The target was a MucR family transcriptional regulator from Desulfovibrionales.

Target sequence: MEEYLKQALDIVKAQASVRSMTEEEITSMVHKIAEGIKRVVEGREDASQAPVIDPKKAIKERTIVCLECGKSFKVLTKKHLASHGLTPKEYKEKWGYKKNTSLVCKSLARERRKKMESMKLWERRKAR

Starting minibinder sequence: SDKYEKLREMLKFFEEEGMEDFFEENREEFLEMIERALKEVGEELAREFRKLIEEKGGLSYKSVIEFMKRVLARQ

Modelled complex:
């Protein structure tokens, strides 16, 4: 049991002394605070803007990893990037992606290309 | 025969998340495909679309989507 958990318990104890808290609320708060403390301590050692993962490796076969928070998605949306204060354009510039890079996993990008090529052949298919 | 089918399928494709970059990377090809799909609905619609994409400033991605939606709302 880590020192971060002890620190989180101390904070939750202080909160519980000023208001009612359910068992679920206490458990959830302890976990969230402990994770937050750990992130601050480890983030201090890794304080550069350097990402956890190489930007070239963040776009994977079935997911794309957000370099701001480390979460995985199939599509890195405008709404998600806005929560970090970034437009998709600003995100690409920050991390060195090309202007026209699709912020989606590789399998989805391939599927979209395939669908587009299929649409280009509609007239030829019917004419056969 | 459903003359709106191609246009409807294209709109569904473009409404997927994160499609704007893919559209713009392939802009000319998509505009040609949209114009062809519009011809099946009505020649006058295809001519209107062609005029709009050739005007100074052209048609934004959002405006292309809205044009397609207006045409489909008439079916």
């Amino acid at each position: 049991m880590e020192e971060y958990l002890k620190q989180a318990l101390d904070i939750v104890k202080a909160q519980a002394s000023v208001r009612s808290m359910t068992e679920e609320e206490i458990t959830s708060m302890v976990h969230k605070i402990a994770e937050g403390i750990k992130r601050v301590v480890e983030g201090r050692e890794d304080a550069s803007q350097a990402p956890v993962i190489d930007p070239k490796k963040a776009i994977k076969e079935r997911t794309i990893v957000c370099l701001e928070c480390g979460k995985s998605f199939k599509v890195l949306t405008k709404k998600h990037l806005a929560s970090h204060g970034l437009t998709p354009k600003e995100y690409k510039e920050k991390w060195g992606y090309k202007k026209n890079t699709s912020l989606v996993c590789k399998s989805l990008a391939r599927e979209r290309r395939k669908k587009m090529e299929s649409m280009k052949l509609w007239e030829r298919r019917k004419a056969r | 025969s459903d003359k709106y089918e191609k246009l409807r399928e294209m709109l569904k494709f473009f409404e997927e998340e994160g499609m704007e970059d893919f559209f713009e990377e392939n802009r000319e090809e998509f505009l040609e495909m949209i114009e062809r799909a519009l011809k099946e609905v009505g020649e006058e619609l295809a001519r209107e679309f062609r005029k709009l994409i050739e005007e100074k400033g052209g048609l934004s991605y959002k405006s292309v989507i809205e044009f397609m939606k207006r045409v489909l709302a008439r079916q």

All structures and effects on binding were computed, not measured.

The first variant combined the binder edits p.Glu17Pro and p.Gly42Ser, and predicted binding improved. In a binder loop, Glu17 had rested against target Thr77; proline lay against target Val75 instead and kept the backbone hydrogen bond to target Arg112. Its rigid, nonpolar ring may have suited the valine, although the edit at loop position 42, which had no lasting target contact, could also have contributed. This variant became the template, the design on which further edits were made and against which they were judged.

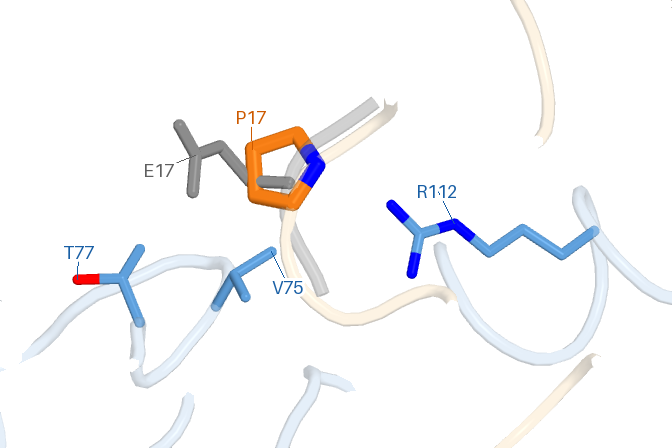
The p.Glu17Pro edit, with the old side chain in gray, the new one in orange, and target Val75, Thr77 and Arg112 in blue. Here and below, any dashes link polar atoms that lie close in one sampled model; a bond that most other predictions lack is treated as absent in the text.

With p.Met10Leu and p.Glu29Asp, predicted binding was essentially unchanged, and the template was retained. Position 10 in the binder's first helix exchanged one hydrophobic target partner, Met119, for another, Trp122. In the second helix, the shorter Asp29 still formed a salt bridge with target Lys120.

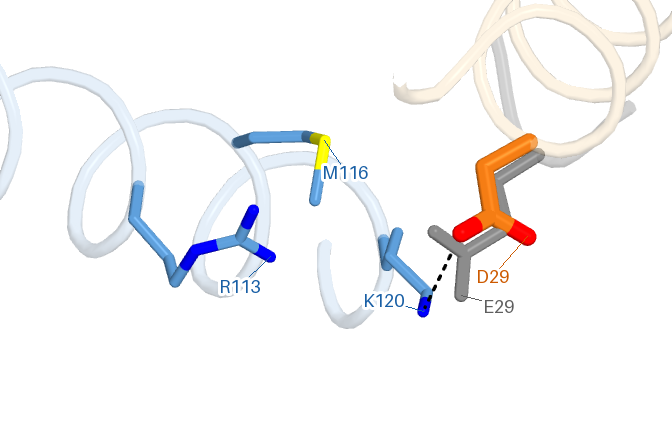
The p.Glu29Asp edit beside target Arg113, Met116 and Lys120.

Pairing p.Glu29Asp with p.Met33Ile also left predicted binding about the same, and neither edit was adopted. The salt bridge persisted, while Ile33, a turn further along the second helix, kept methionine's contacts with target Met119 and Lys120 and added Trp122.

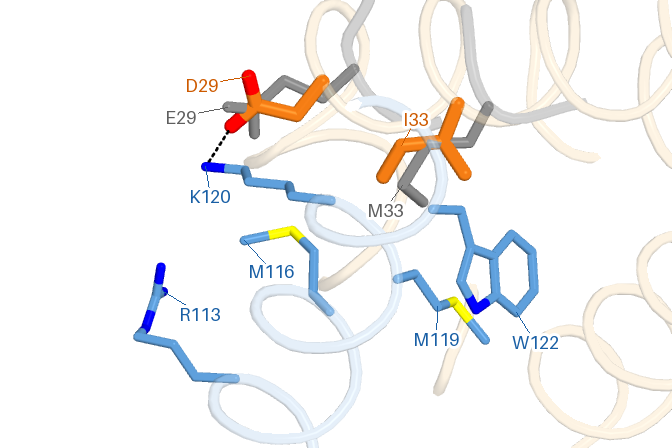
The p.Met33Ile and p.Glu29Asp edits with target Met119, Lys120 and Trp122.

The edits p.Asp21Asn and p.Phe22Leu greatly reduced predicted binding. Near the start of the binder's second helix, neutral Asn21 gave up the salt bridge to target Lys92. Binder Phe22 had lain against target Arg112, Arg113 and Met116, whereas leucine only grazed target Ser102. Losing either the charge or the broad aromatic face could have been responsible.

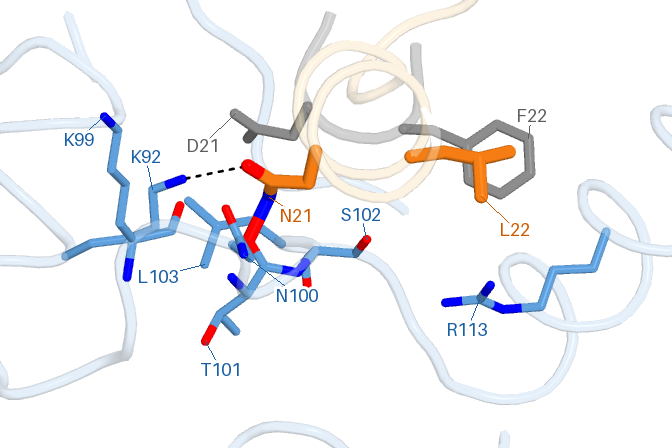
The p.Asp21Asn and p.Phe22Leu edits near target Lys92, Ser102 and Arg113.

A variant carrying p.Lys6Trp and p.Met19Trp showed sharply reduced predicted binding. In the template, Lys6 of the first helix met target Trp122, and Met19 of the second met target Arg112. The variant could not be placed reliably on the target, so crowding by either indole remained conjecture.

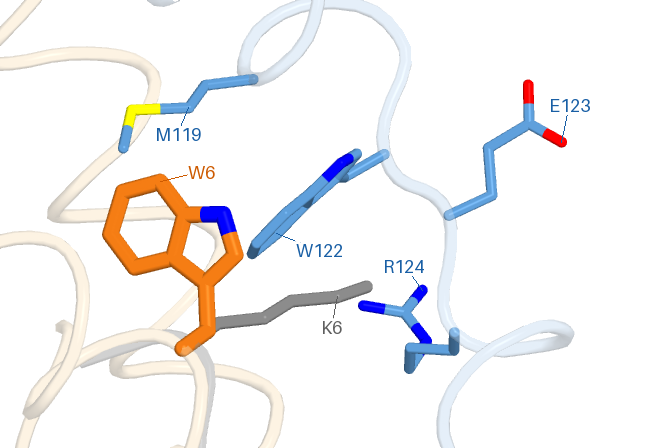
The p.Lys6Trp edit, superimposed on the template's pose, with target Met119, Trp122 and Glu123.

Introducing p.Phe22Tyr and p.Asn26Trp reduced predicted binding severely. Both positions in the binder's second helix stayed against target Met116, but both lost target Arg113: Tyr22 no longer lay against it, and Trp26 did not reproduce asparagine's hydrogen bond. The larger side chains may have fitted poorly around this arginine.

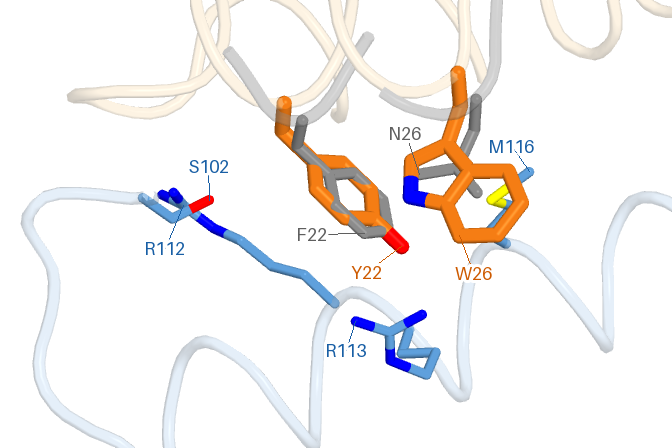
The p.Phe22Tyr and p.Asn26Trp edits with target Arg112, Arg113 and Met116.

For p.Phe13Trp with p.Glu40Asp, predicted binding was reduced. Phe13 in the binder's first helix had covered target Arg112, Lys115 and Met119; tryptophan exchanged Arg112 for Met116. Binder Glu16 and Met19 also lost Arg112, and Pro17 left target Val75. New contacts elsewhere apparently did not make up for this disturbance. Binder position 40 made no persistent contact in either form.

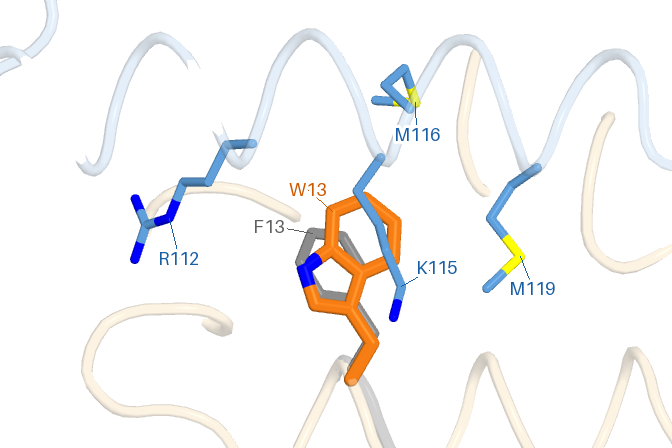
The p.Phe13Trp edit, with the template superimposed on the new pose, among target Arg112, Lys115, Met116 and Met119.

The combination of p.Lys6Met and p.Pro17Gln brought a large reduction in predicted binding. It replaced the binder lysine lying against target Trp122 and the proline lying against target Val75. Glutamine might have loosened the loop, but no dependable model of the complex was obtained to support that reading.

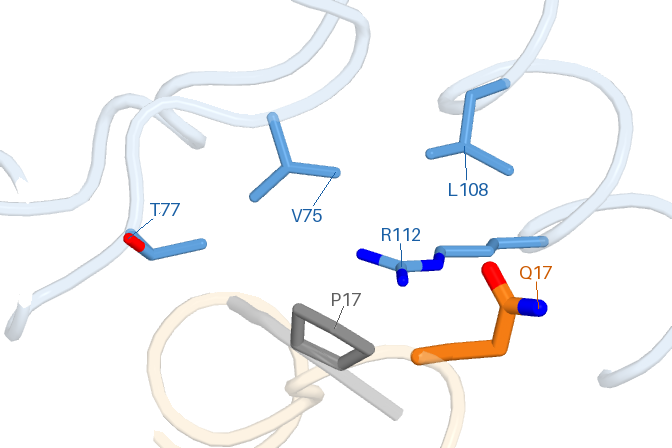
The p.Pro17Gln edit, overlaid on the template's pose, with target Val75, Thr77 and Arg112.

When p.Lys6Phe accompanied p.Gly18Asp, predicted binding was reduced. Binder position 6 moved from target Trp122 to Met119 and Glu123, and binder Met33 lost its contact with Met119. In the binder loop, Gly18 had only brushed target Val75 and Arg112; aspartate settled against the valine without gaining a polar partner. An unpaired charge beside a hydrophobic group is often costly, though either edit could have accounted for the result.

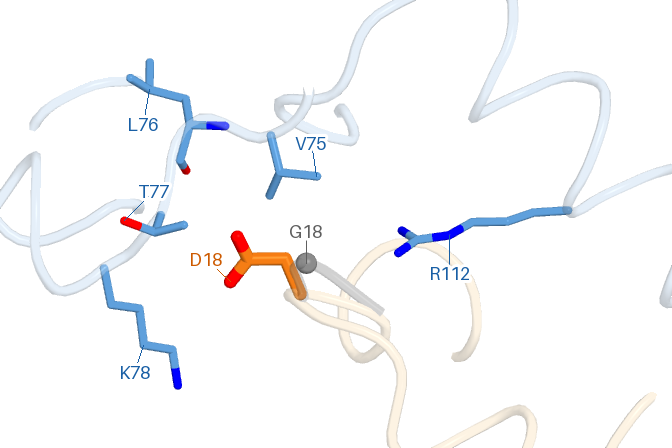
The p.Gly18Asp edit near target Val75, Leu76 and Arg112.

Together, p.Ser1Ala and p.Asp21Glu reduced predicted binding. The binder's first residue had no stable target contact before or after. Glu21 kept the negative charge but hydrogen-bonded to the backbone of target Lys78 instead of pairing with Lys92. The binder shifted, and its Glu9, Pro17 and Phe22 lost target Trp122, Val75 and Arg113, respectively, suggesting that length mattered at position 21 as well as charge.

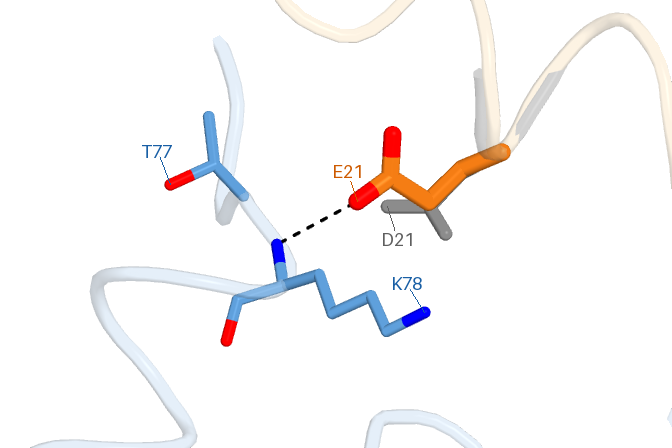
The p.Asp21Glu edit, with the template overlaid on the new pose, beside target Thr77 and Lys78.

The variant with p.Asp21Gln and p.Asn26Leu had reduced predicted binding. The salt bridge to target Lys92 and the hydrogen bond to target Arg113 both gave way to glancing contacts. Glutamine lacks the charge and leucine the polar group that these basic residues appeared to favor.

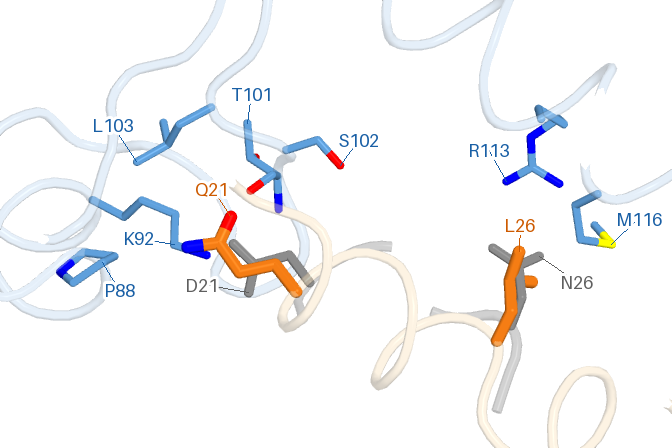
The p.Asp21Gln and p.Asn26Leu edits with target Lys92, Arg113 and Met116.

With p.Gly18Asn and p.Arg36Phe, predicted binding improved. Where glycine had made little contact, binder Asn18 nestled against target Val75 and Val104, hydrogen-bonded to the backbone of target Leu76, Ser102 and Leu103, and bonded through its own backbone to target Arg112. A neutral amide can both donate and accept hydrogen bonds, which plausibly suited this exposed main chain. In the binder's second helix, Arg36 had lacked a steady partner, whereas phenylalanine lay against target Trp122 and Glu123. The contributions could not be separated, and both edits entered the template.

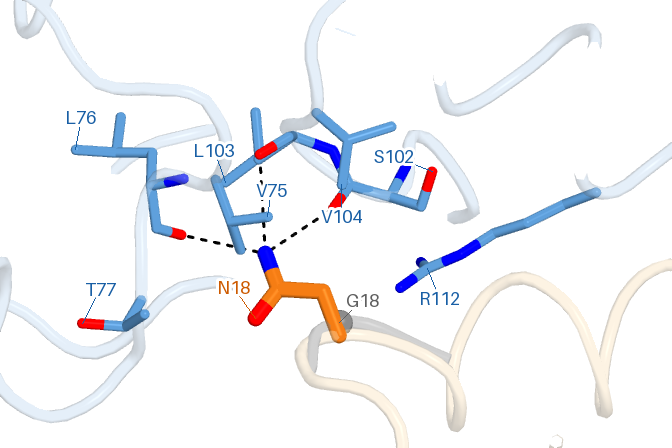
The p.Gly18Asn edit among target Val75, Leu76, Ser102, Leu103, Val104 and Arg112.

On this template, p.Asn18Asp and p.Met33Ile reduced predicted binding. Binder Ile33 kept the same target partners as methionine, but Asp18 retained only target Val75 and lost the hydrogen bonds. Position 18 was therefore the likelier cause: a carboxylate resembles an amide in shape but cannot donate hydrogen bonds to backbone carbonyls.

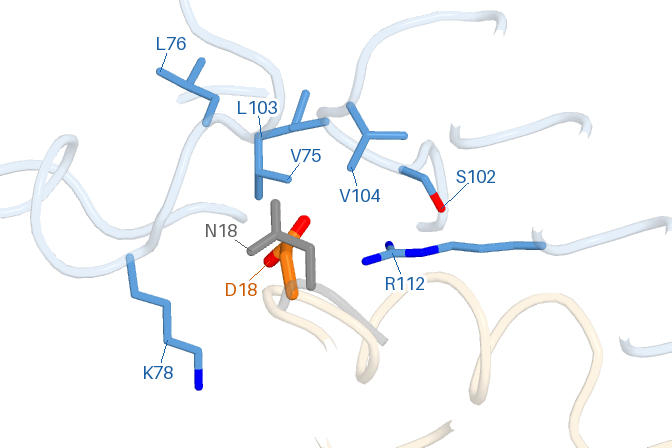
The p.Asn18Asp edit with target Val75, Leu76, Ser102, Leu103 and Val104.

The pair p.Glu29Asp and p.Met33Ile was then tried again, and this time predicted binding improved. Binder Asp29 preserved the salt bridge to target Lys120, and Ile33 stayed against target Met119, Lys120 and Trp122. That tryptophan gained binder Glu9 as a neighbor and lost Met10. These small differences did not explain why a previously neutral pair helped once Asn18 and Phe36 were present. Both edits joined the template.

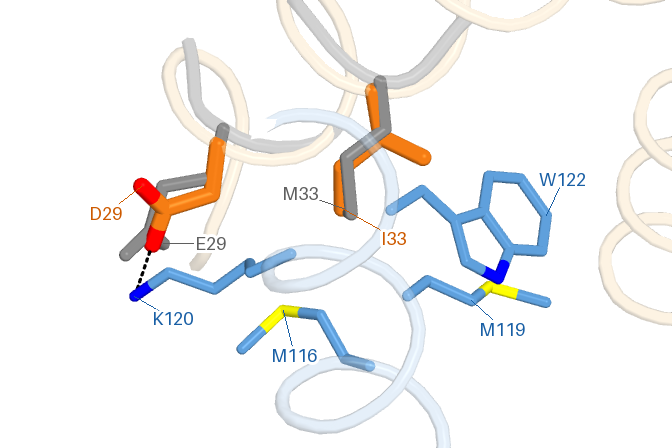
The p.Met33Ile and p.Glu29Asp edits beside target Met116, Met119, Lys120 and Trp122.

Adding p.Glu5Asp and p.Met10Leu left predicted binding effectively unchanged, so the template stood. Binder position 5 remained without a regular partner. Leu10 kept target Met119 and also reached Trp122, while binder Asn18 lost its backbone hydrogen bond to target Arg112.

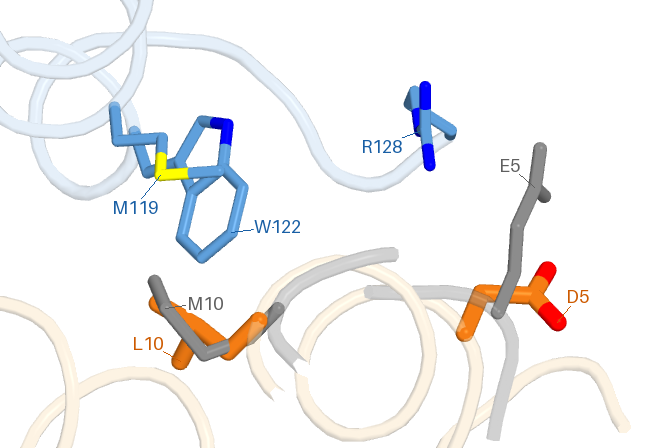
The p.Met10Leu and p.Glu5Asp edits near target Met119, Trp122 and Arg128.

After p.Lys6Arg and p.Arg74Gln, predicted binding was about the same, and neither edit was kept. Binder Arg6, long and cationic like lysine, still lay against target Trp122 and added a hydrogen bond to its backbone. Position 74, in the binder's fourth helix, formed no lasting contact with either side chain.

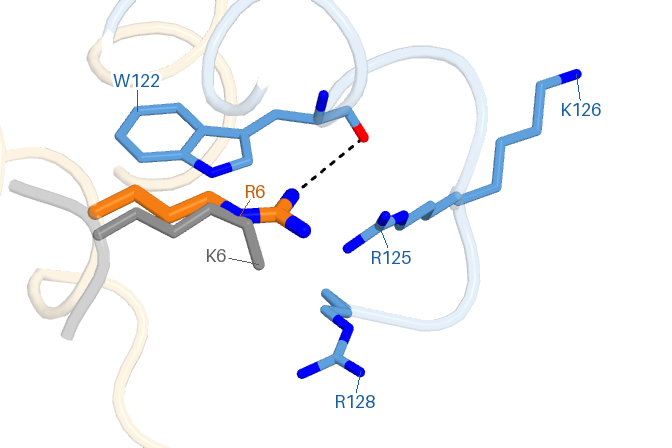
The p.Lys6Arg edit with target Trp122, Arg125 and Lys126.

The best design thus carried p.Glu17Pro, p.Gly18Asn, p.Glu29Asp, p.Met33Ile, p.Arg36Phe and p.Gly42Ser. Its predicted binding was greatly improved over the start, and its interface was modelled with confidence.

Final sequence: SDKYEKLREMLKFFEEPNMEDFFEENREDFLEIIEFALKEVSEELAREFRKLIEEKGGLSYKSVIEFMKRVLARQ

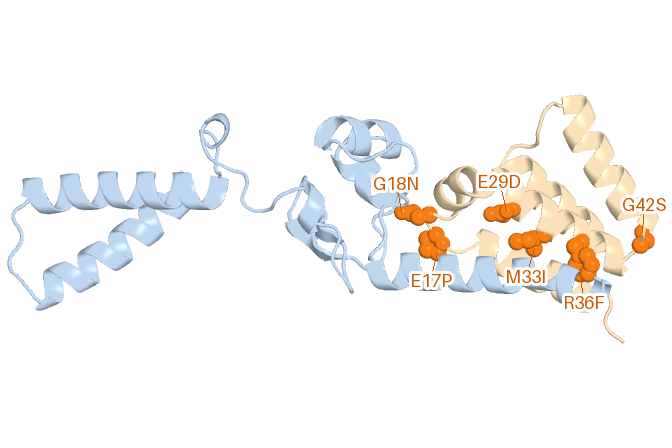
The whole final complex, with the target in pale blue, the binder in pale orange, and side chains that differ from the start as orange spheres.

The predictions favored a binder whose first two helices and connecting loop gathered around target Arg112 and extended along the target helix to Trp122. Because edits came in pairs, individual preferences remained inferences. In the binder loop, the favored arrangement had acidic Glu16 paired with target Arg112, Pro17 against target Val75, and the amide of Asn18 bonded to the target backbone. Binder Phe13 and Phe22 supplied aromatic faces beside target arginines and methionines, the short acid Asp21 paired with target Lys92, and the small amide Asn26 bonded to target Arg113. Further along, the predictions favored an acid at binder position 29 for target Lys120, and hydrophobic residues at 10, 33 and 36 around target Met119 and Trp122, with lysine or arginine tolerated at 6. They argued against aspartate at 18, changes in length or charge at 21, replacing Pro17, Phe22 or Asn26, tryptophan at 13 or 19, and hydrophobic residues at 6.